# Mutating an antibody Fv against a group 1 truncated hemoglobin

The target, a group 1 truncated hemoglobin from Micromonosporaceae: MTQDTALLELDADARRDSPGSTFLAIGGTAAVSAVVEEFYIRLLADPATAGFFEPMLAADGLSSLKRHQILLLTKVLGGPDRYAGRDLQAAHAHLGVTEDAYRRVSLHLLTVMHDFKVPMDVLMAVDGILRSVAPLIVSAGAGAYGADR

The starting Fv, with heavy and light chains each numbered sequentially: VH: DVQLQESGPSLVKPSQTLSLTCSVTGDSISSNHWSWIRKFPGNRLEYMGYVSSSGSAKYNPSLKSRISITRDTSKNQYYLDLNSVTTEDTATYYCANETLDYWGQGTLVTVSA VL: DIVLTQSPATLSVTPGNSVSLSCRASQSVDLFLHWYQQKSHESPRLLIKFISMLQSGIPSRFSGSGSGTDFTLSINSVETEDFGMYFCQQYSEELVTFGGGTKLEIK

Backbone model:
Amino acid sequence: MTQDTALLELDADARRDSPGSTFLAIGGTAAVSAVVEEFYIRLLADPATAGFFEPMLAADGLSSLKRHQILLLTKVLGGPDRYAGRDLQAAHAHLGVTEDAYRRVSLHLLTVMHDFKVPMDVLMAVDGILRSVAPLIVSAGAGAYGADR
Amino acid sequence: DVQLQESGPSLVKPSQTLSLTCSVTGDSISSNHWSWIRKFPGNRLEYMGYVSSSGSAKYNPSLKSRISITRDTSKNQYYLDLNSVTTEDTATYYCANETLDYWGQGTLVTVSA
Amino acid sequence: DIVLTQSPATLSVTPGNSVSLSCRASQSVDLFLHWYQQKSHESPRLLIKFISMLQSGIPSRFSGSGSGTDFTLSINSVETEDFGMYFCQQYSEELVTFGGGTKLEIK
């Protein structure tokens, strides 16, 4: 994603506009990019989550997905809002994401951030956001986990 | 590798202030949050609080009137001060990072008249 | 405050057998439930983070499970090096708390 001009200015913009942000506190664009890279490595290595990302391996799909995730996580951490992706529901509607798969994805992200020594208050904030957007991402007809009623 | 090492007195008299130092190597203390935890006789663990990467602190409410956690970034150390101790503060004291995956070896502090 | 209640307080086991250690939270801790081991004269060692995620370097005979308020640490085929104290731990908005511990000892 080094070719993405949206990423080039994030640290400078954050220092100007949000100098106390969690984004800068954890190391800015470099830290967020490293988290996203490791996150996708683990998602692809886990049979429970890999199938949702295999269609993206061809061409530029995965690189574009990582860039969107970097921008989204930057925004979530109080950094610059440069996220210009599709609506979360529309972007995930075709994937058939179950509640179990979403939980596994969440565990991978939190575990990677923990391994990078991201402070726990940040991890709790990220978890809160992951839980709040779950209804937009989890497909109603595909959810084995949601069928526990 | 990150290493933490507690130092300070092993014996403190009641009503005095317990003061401990944690020396950190392998990481800058300004890059993380740093915690104090204690283990009482009988194996009960208590989280005492932390000092943040920005230098602010957050404390266990049960200790808030007596505790201070501070740091010195030039020495790469952070500190615990616990005021007005009683024999019930006898414990092994540990420093750790905030995610609690790196711990010091612990130091036993006995509060005794 | 979230109270973590561990049971049993002491568990005696013959090496080679499997055990399960219980941790019950007074309210939901979401994914923020972790397990630590503390052997005699050592510092606590993180075993399992986020309920079920094995920490790097920890043997695969350790596993974690659970949800809501009920959590389990399982040790498949206990080895002599596994004896010691086991603690569950949670993070919350206000306070980190630990369970009272389970002592795993040789039968």
């Amino acid at each position: 994603m080094t070719q993405d001009t949206a990423l080039l200015e994030l640290d400078a913009d954050a220092r100007r506009d949000s100098p106390g942000s969690t984004f800068l506190a954890i190391g800015g664009t470099a830290a967020v990019s490293a988290v996203v890279e490791e996150f996708y490595i683990r998602l692809l290595a886990d049979p429970a989550t890999a199938g949702f990302f295999e269609p993206m391996l061809a061409a530029d799909g995965l690189s574009s997905l990582k860039r969107h995730q970097i921008l989204l996580l930057t925004k979530v951490l109080g950094g610059p809002d440069r996220y210009a992706g599709r609506d979360l529901q529309a972007a995930h509607a075709h994937l058939g994401v179950t509640e179990d798969a979403y939980r596994r994805v969440s565990l991978h992200l939190l575990t990677v951030m923990h391994d990078f020594k991201v402070p726990m208050d940040v991890l709790m904030a990220v978890d809160g956001i992951l839980r709040s957007v779950a209804p937009l991402i989890v497909s109603a007809g595909a959810g084995a986990y949601g069928a526990d009623r | 590798d990150v290493q933490l090492q507690e130092s300070g007195p092993s014996l403190v008299k009641p009503s005095q202030t317990l003061s401990l130092t944690c020396s950190v190597t392998g990481d800058s203390i300004s890059s993380n949050h740093w915690s104090w935890i204690r283990k009482f006789p009988g194996n009960r663990l208590e989280y005492m609080g932390y000092v943040s990467s920005s230098g602010s602190a957050k404390y266990n409410p049960s200790l808030k009137s007596r505790i201070s956690i501070t740091r010195d970034t030039s020495k790469n150390q952070y500190y615990l001060d616990l005021n007005s101790v009683t024999t019930e503060d006898t414990a092994t004291y540990y420093c750790a990072n905030e995610t609690l995956d790196y711990w010091g070896q612990g130091t036993l502090v006995t509060v005794s008249a | 405050d979230i109270v973590l209640t561990q049971s049993p307080a002491t568990l005696s086991v013959t090496p080679g057998n499997s055990v399960s250690l219980s941790c019950r939270a007074s309210q939901s801790v979401d994914l923020f439930l972790h397990w630590y081991q503390q052997k005699s004269h050592e510092s606590p060692r993180l075993l399992i983070k986020f309920i079920s995620m094995l920490q790097s370097g920890i043997p695969s005979r350790f596993s974690g499970s659970g949800s809501g308020t009920d959590f389990t640490l399982s040790i498949n085929s206990v080895e002599t090096e596994d004896f010691g104290m086991y603690f569950c731990q949670q993070y919350s908005e206000e306070l980190v708390t630990f369970g009272g511990g389970t002592k795993l000892e040789i039968k």

All structures and outcomes here are computed predictions, not experimental measurements.

## The light chain and the target helices

Candidate 1. Light Phe32 in CDR-L1 contacts target Met120, Leu123, Met124 and Asp127. What does p.Phe32Leu do?

Prediction: Computed binding goes up, and this becomes the incumbent, the design to beat. Leucine keeps only Met124 and Asp127, while light Asp30 packs against Asp127 and the light Gly66 backbone hydrogen-bonds to target Arg103. The smaller side chain may let the chain settle better.

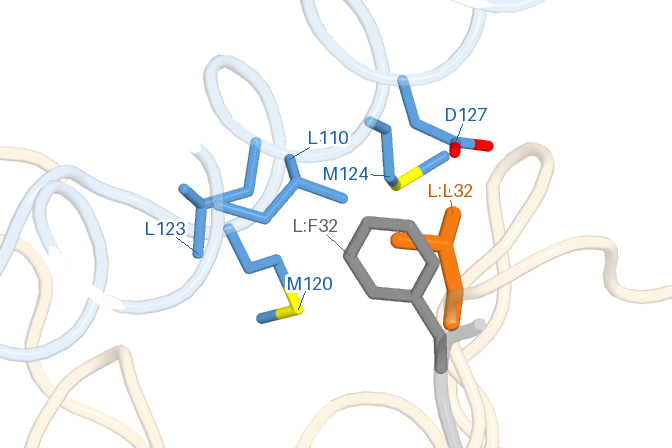
Light p.Phe32Leu near Met120, Leu123, Met124 and Asp127, with the old side chain gray, the new one orange and target residues blue. Each close-up shows one of several predicted models, with close polar atoms joined by dashes; the text counts only contacts that most of the models share.

Candidate 2. Heavy Tyr50 has no steady contact, light Ile51 grazes target Arg103, and light Tyr91 rests on target Met120 and Met124. How does heavy p.Tyr50Glu + light p.Ile51Trp + light p.Tyr91Gly fare?

Prediction: A large predicted loss, with no reliable pose. Removing a ring from the methionines may contribute, but the mutations cannot be separated.

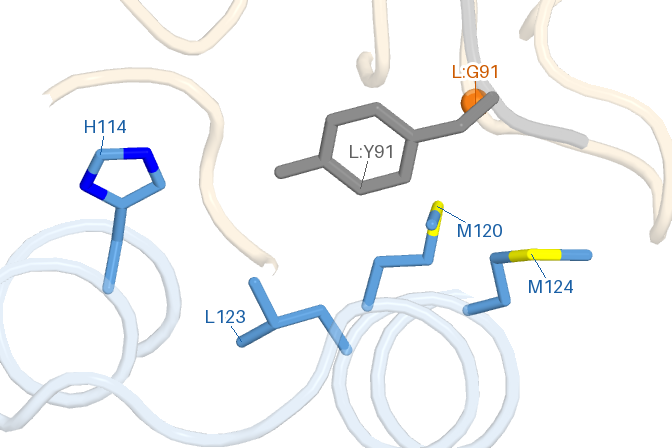
Light p.Tyr91Gly, overlaid on the incumbent's pose, near target Met120 and Met124.

Candidate 3. Light framework Lys49 touches target Thr111 and His114 and forms a salt bridge with Asp115. What follows from p.Lys49Ile?

Prediction: Computed binding is essentially unchanged. Isoleucine loses the bridge but keeps both other contacts, suggesting that packing matters more than charge here.

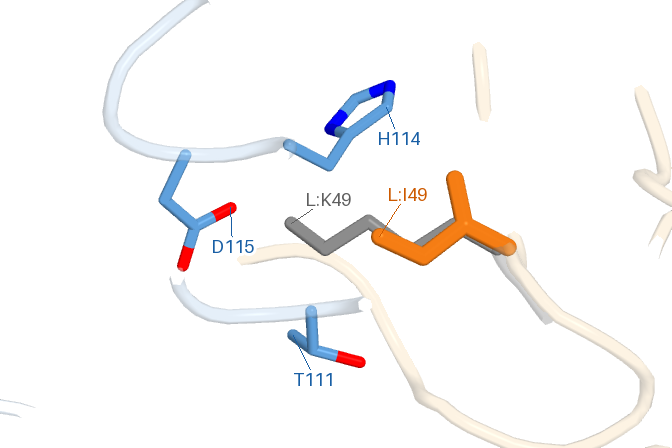
Light p.Lys49Ile beside target Thr111, His114 and Asp115.

Candidate 4. Light Met53 in CDR-L2 lies against target Leu107 and Thr111. What about p.Met53Glu?

Prediction: Predicted affinity falls. Glutamate keeps Leu107 and pairs with target Arg104 but loses Thr111; heavy Asn32 gains a hydrogen bond to the target Lys117 backbone. These additions may not repay placing a charge beside leucine.

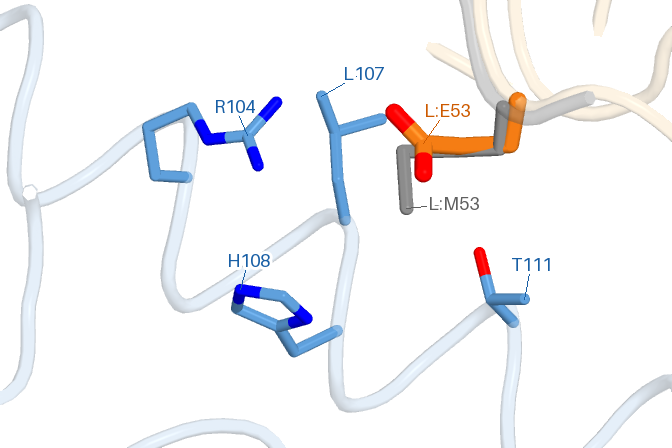
Light p.Met53Glu near target Arg104, Leu107 and Thr111.

Candidate 5. Light Tyr91 in CDR-L3 covers target Met120 and Met124. What does p.Tyr91Ala do alone?

Prediction: It is predicted to destabilize the complex. Alanine only brushes Met124, probably leaving this hydrophobic surface poorly covered.

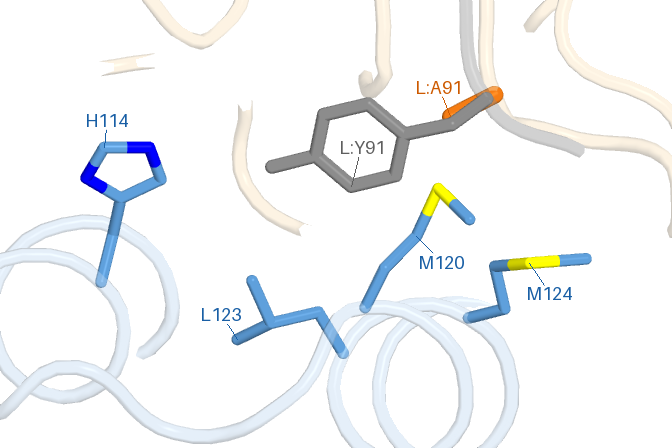
Light p.Tyr91Ala near target Met120, Leu123 and Met124.

## The Pro119 loop and the flanking charges

Candidate 6. Heavy Glu98 in CDR-H3 sits against target Pro119. How does p.Glu98Gln compare?

Prediction: Predicted affinity holds steady. Glutamine makes the same contact, so the charge seems dispensable.

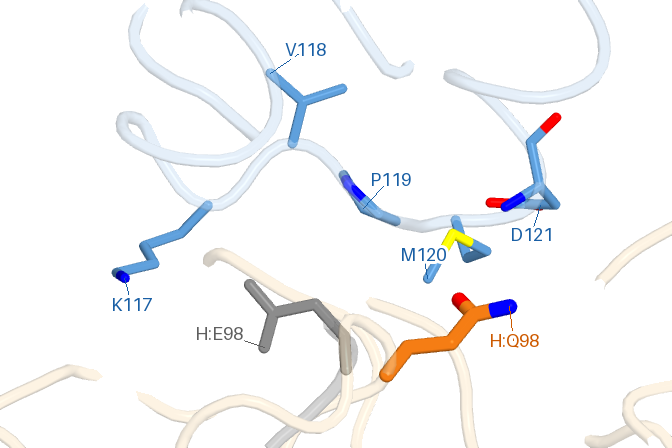
Heavy p.Glu98Gln beside the target stretch from Lys117 to Asp121.

Candidate 7. Light Asp30 touches target Asp127, a like charge, and Arg131, its salt-bridge partner. What happens with p.Asp30Ser?

Prediction: Computed binding goes down sharply. Serine hydrogen-bonds to both, while light Leu32 gains target Leu123 and light His34 gains Met120. The lost bridge may matter in this design, but the contacts do not explain so large a drop.

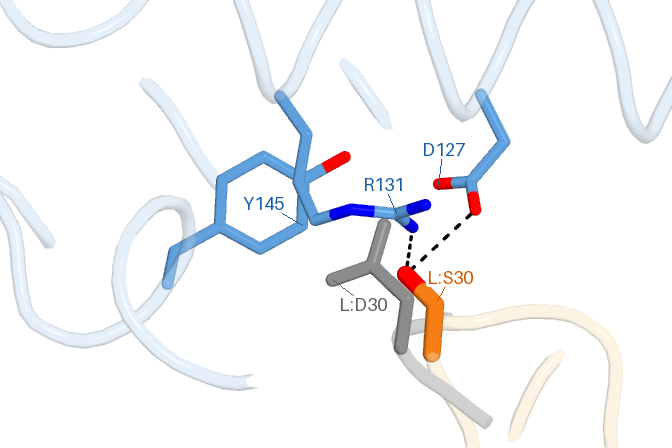
Light p.Asp30Ser near target Asp127 and Arg131.

Candidate 8. Heavy Ser52 has no steady contact, heavy Glu98 touches target Pro119, and light Met53 touches target Leu107 and Thr111. What of heavy p.Ser52Lys + heavy p.Glu98Asn + light p.Met53Glu?

Prediction: The set is favored by the calculation and becomes the incumbent. Asn98 packs against Pro119 and Met120 and hydrogen-bonds to the Met120 backbone. Lys52 grazes target Asp121, Glu53 keeps Leu107, and heavy Asn32 bonds to the target Lys117 backbone. Since Glu53 alone was disfavored, the heavy mutations plausibly supply the gain, though neither is isolated.

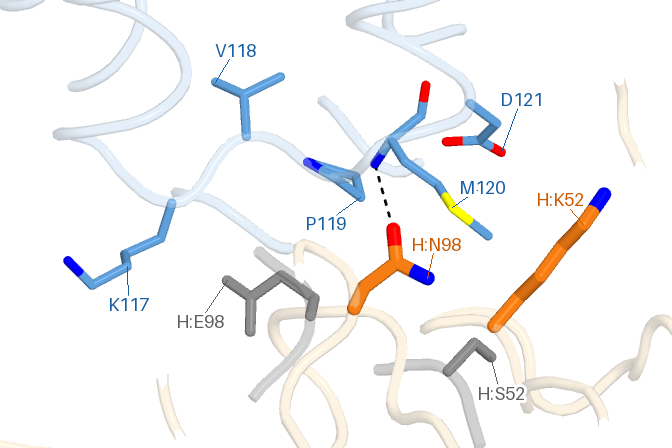
Heavy p.Ser52Lys + p.Glu98Asn near target Pro119, Met120 and Asp121.

Candidate 9. Heavy Ser54 skims target Gly20, while light Asp30 and Lys49 pair with target Arg131 and Asp115. How does heavy p.Ser54Thr + light p.Asp30Arg + light p.Lys49Gln fare?

Prediction: A predicted loss. Arg30 bridges to target Asp127 but sits near the positive Arg131. Gln49 hydrogen-bonds to target His114 while losing Thr111 and Asp115, and Thr54 still skims Gly20. Light Leu31 gains target Ser106, and light Glu53 leaves Leu107. Repulsion and reduced packing could both contribute.

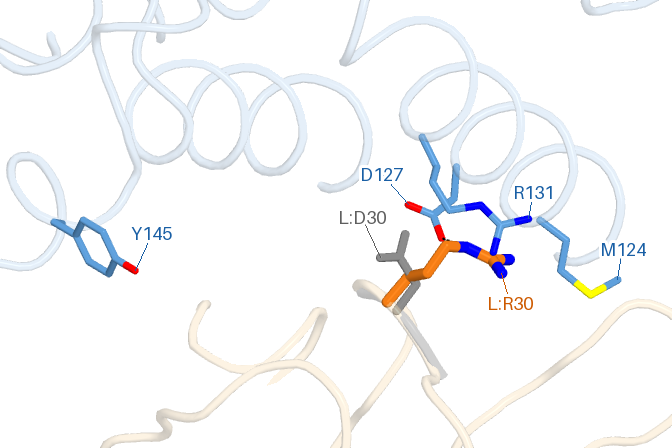
Light p.Asp30Arg near target Asp127 and Arg131.

Candidate 10. Heavy Asn98 contacts target Pro119 and Met120, hydrogen-bonding to the latter's backbone. What does p.Asn98Met do?

Prediction: Predicted affinity falls. Methionine keeps the packing but loses the hydrogen bond. Heavy Thr99 and Asp101 gain target Lys117, and light Leu32 gains Met120, apparently without making up for that bond.

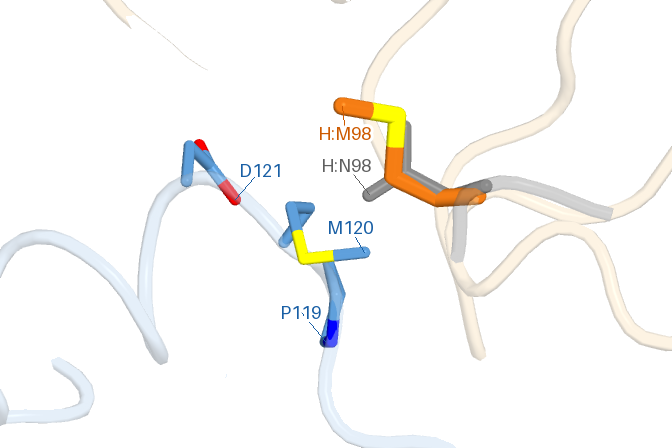
Heavy p.Asn98Met beside target Pro119, Met120 and Asp121.

## The rim and the helical face

Candidate 11. Heavy Ser53 grazes target Thr22 and Ala25, light Gln55 grazes His114, and light Tyr91 now covers Met120, Leu123 and Met124. What results from heavy p.Ser53Asn + light p.Gln55Glu + light p.Tyr91Ala?

Prediction: No appreciable computed change, so the incumbent stays. Asn53 touches Ala25 and hydrogen-bonds to Thr22 and the target Gly20 and Ser21 backbones. Glu55 lies near the like-charged target Asp115, Ala91 keeps only Met120, and heavy Thr99 and Asp101 gain target Lys117. The new bonds may offset the missing ring.

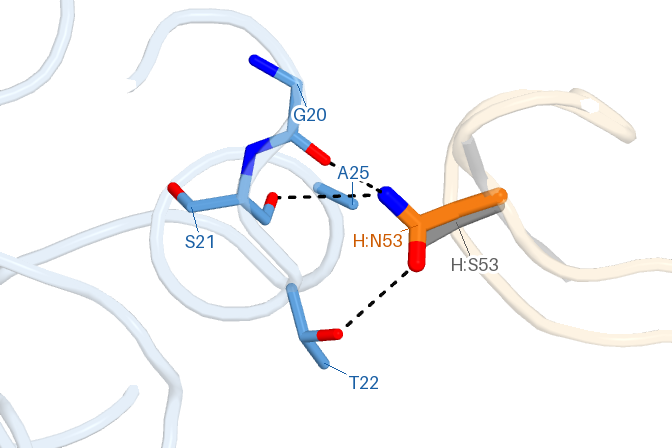
Heavy p.Ser53Asn near target Gly20, Ser21, Thr22 and Ala25.

Candidate 12. Light Asp30 still touches target Asp127 and pairs with Arg131. What does p.Asp30Ser do in the present incumbent?

Prediction: Computed binding stays level. Serine hydrogen-bonds to Asp127 and packs against Arg131. The same mutation was strongly disfavored in candidate 7, so the need for aspartate seems to depend on the rest of the interface.

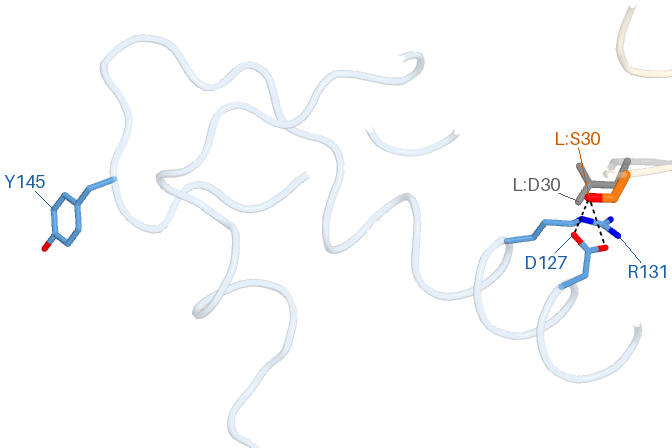
Light p.Asp30Ser beside target Asp127, Arg131 and Tyr145.

Candidate 13. Heavy Asn32 bonds to the target Lys117 backbone, heavy Ser53 grazes Thr22 and Ala25, and heavy Thr99 touches His114, Pro119 and Met120. How does heavy p.Asn32Ser + p.Ser53Ile + p.Thr99Ile compare?

Prediction: The calculation is indifferent. Ser32 loses the bond, Ile53 packs against Thr22 and Ala25, and Ile99 trades Met120 for Lys117. Added packing may balance the lost hydrogen bond.

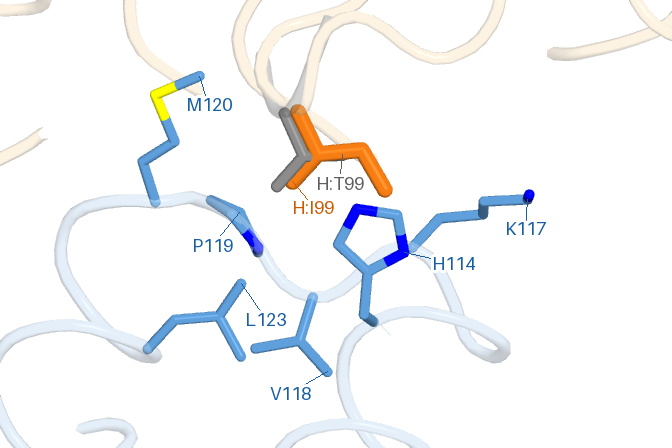
Heavy p.Thr99Ile near target His114, Lys117, Pro119 and Met120.

Candidate 14. Heavy Ser53 grazes target Thr22 and Ala25, light Leu32 touches Met124 and Asp127, and light Phe50 lies across Leu110, Thr111 and His114. What about heavy p.Ser53Gly + light p.Leu32Val + light p.Phe50Ala?

Prediction: The set is predicted to destabilize the complex greatly, and no trustworthy pose emerges. All three side chains shrink. Losing the phenylalanine ring from the helix is a plausible cause, but is not tested alone.

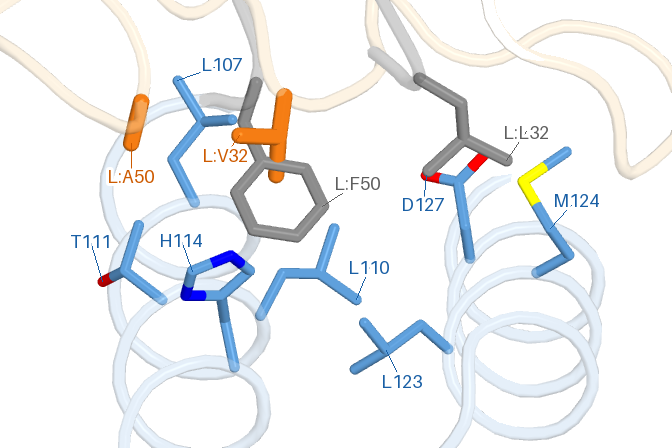
Light p.Leu32Val + p.Phe50Ala near target Leu110, Thr111, His114, Met124 and Asp127.

Candidate 15. Heavy Ile29 in CDR-H1 makes no lasting target contact. What does p.Ile29Val do?

Prediction: Predicted affinity is about the same. Valine also stays clear of the target, as might be expected of a conservative change off the interface.

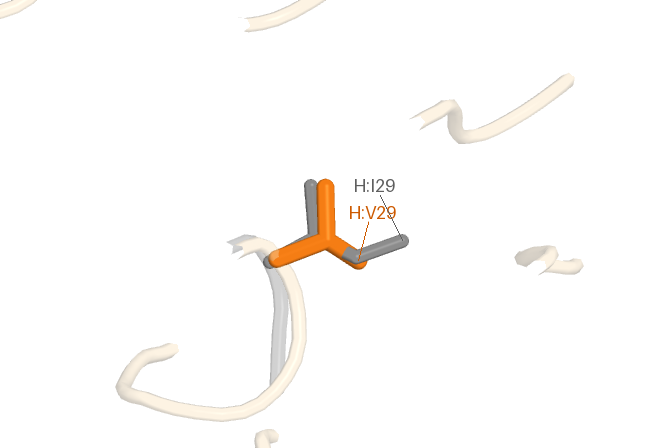
Heavy p.Ile29Val, with no target residue close enough to draw.

Candidate 16. Heavy Ser30 skims target Ala25, heavy Tyr102 rests on Lys117, and light Lys49 contacts Thr111, His114 and Asp115. How does heavy p.Ser30Leu + heavy p.Tyr102Asp + light p.Lys49His fare?

Prediction: It is disfavored by the calculation. Leu30 still only skims Ala25. Asp102 forms a salt bridge with Lys117, which heavy Asp101 now touches too. His49 keeps its packing and hydrogen-bonds to His114 but loses Asp115. Perhaps an exposed ion pair poorly replaces tyrosine packing, though no mutation is isolated.

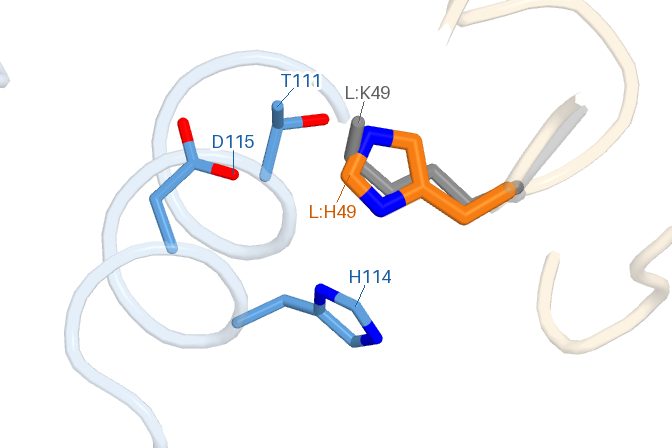
Light p.Lys49His beside target Thr111, His114 and Asp115.

Candidate 17. Heavy Asp101 hydrogen-bonds to target His114, while light Asp30 and Lys49 pair with target Arg131 and Asp115. What follows from heavy p.Asp101Tyr + light p.Asp30Lys + light p.Lys49Asn?

Prediction: Predicted affinity falls steeply. Tyr101 leaves His114 for target Lys117, Lys30 meets the like-charged Arg131, and Asn49 contacts only His114, with a hydrogen bond. Light Glu53 gains target Thr111, while light Leu32 loses Asp127. Repulsion and several lost polar contacts probably add up.

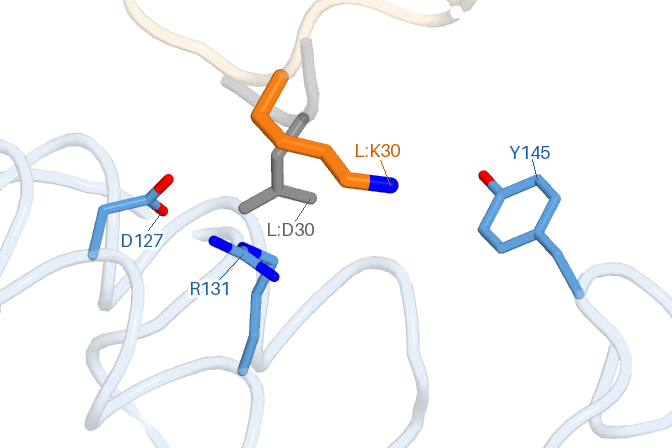
Light p.Asp30Lys near target Asp127 and Arg131.

## What the target wants

Candidate 8 is the best design, a large predicted gain over the start with a confidently modelled interface. It carries heavy p.Ser52Lys + p.Glu98Asn and light p.Phe32Leu + p.Met53Glu.

Its sequences: VH: DVQLQESGPSLVKPSQTLSLTCSVTGDSISSNHWSWIRKFPGNRLEYMGYVKSSGSAKYNPSLKSRISITRDTSKNQYYLDLNSVTTEDTATYYCANNTLDYWGQGTLVTVSA VL: DIVLTQSPATLSVTPGNSVSLSCRASQSVDLLLHWYQQKSHESPRLLIKFISELQSGIPSRFSGSGSGTDFTLSINSVETEDFGMYFCQQYSEELVTFGGGTKLEIK

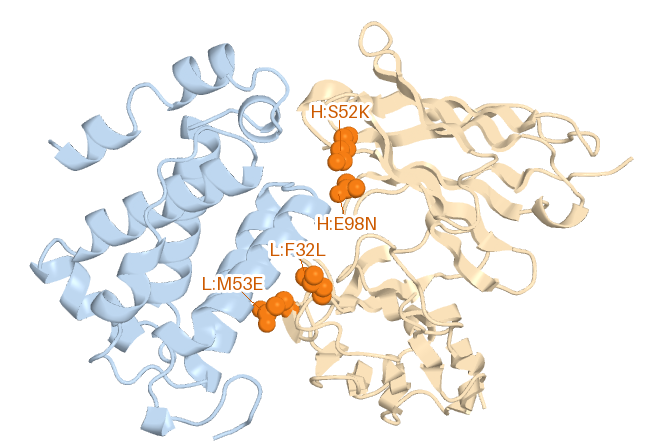
The final complex, with the target pale blue, the binder pale orange and side chains that differ from the start as orange spheres.

On the helices, the predictions favor nonpolar cover: light Leu31 and Phe50 over target Leu107, Leu110, Thr111 and His114, and light Tyr91 over Met120, Leu123 and Met124. Leucine is preferred to phenylalanine at light 32. Light 49 accepts lysine or isoleucine, both of which reach Thr111 and His114. Light Glu53 is carried along without evidence that it helps.

Along the target loop, the favored design hydrogen-bonds to the backbone through heavy Asn32 and Asn98, with asparagine preferred to methionine at 98. It also keeps heavy Asp101 on His114 and heavy Tyr102 on Lys117. Facing target Arg131, aspartate is the safest choice at light 30, and serine is tolerated in only one of two settings.

The predictions argue against stripping the light-chain aromatic rings and, on evidence from combined mutations only, against a positive charge at light 30. A new salt bridge that costs packing is no assurance of a predicted gain.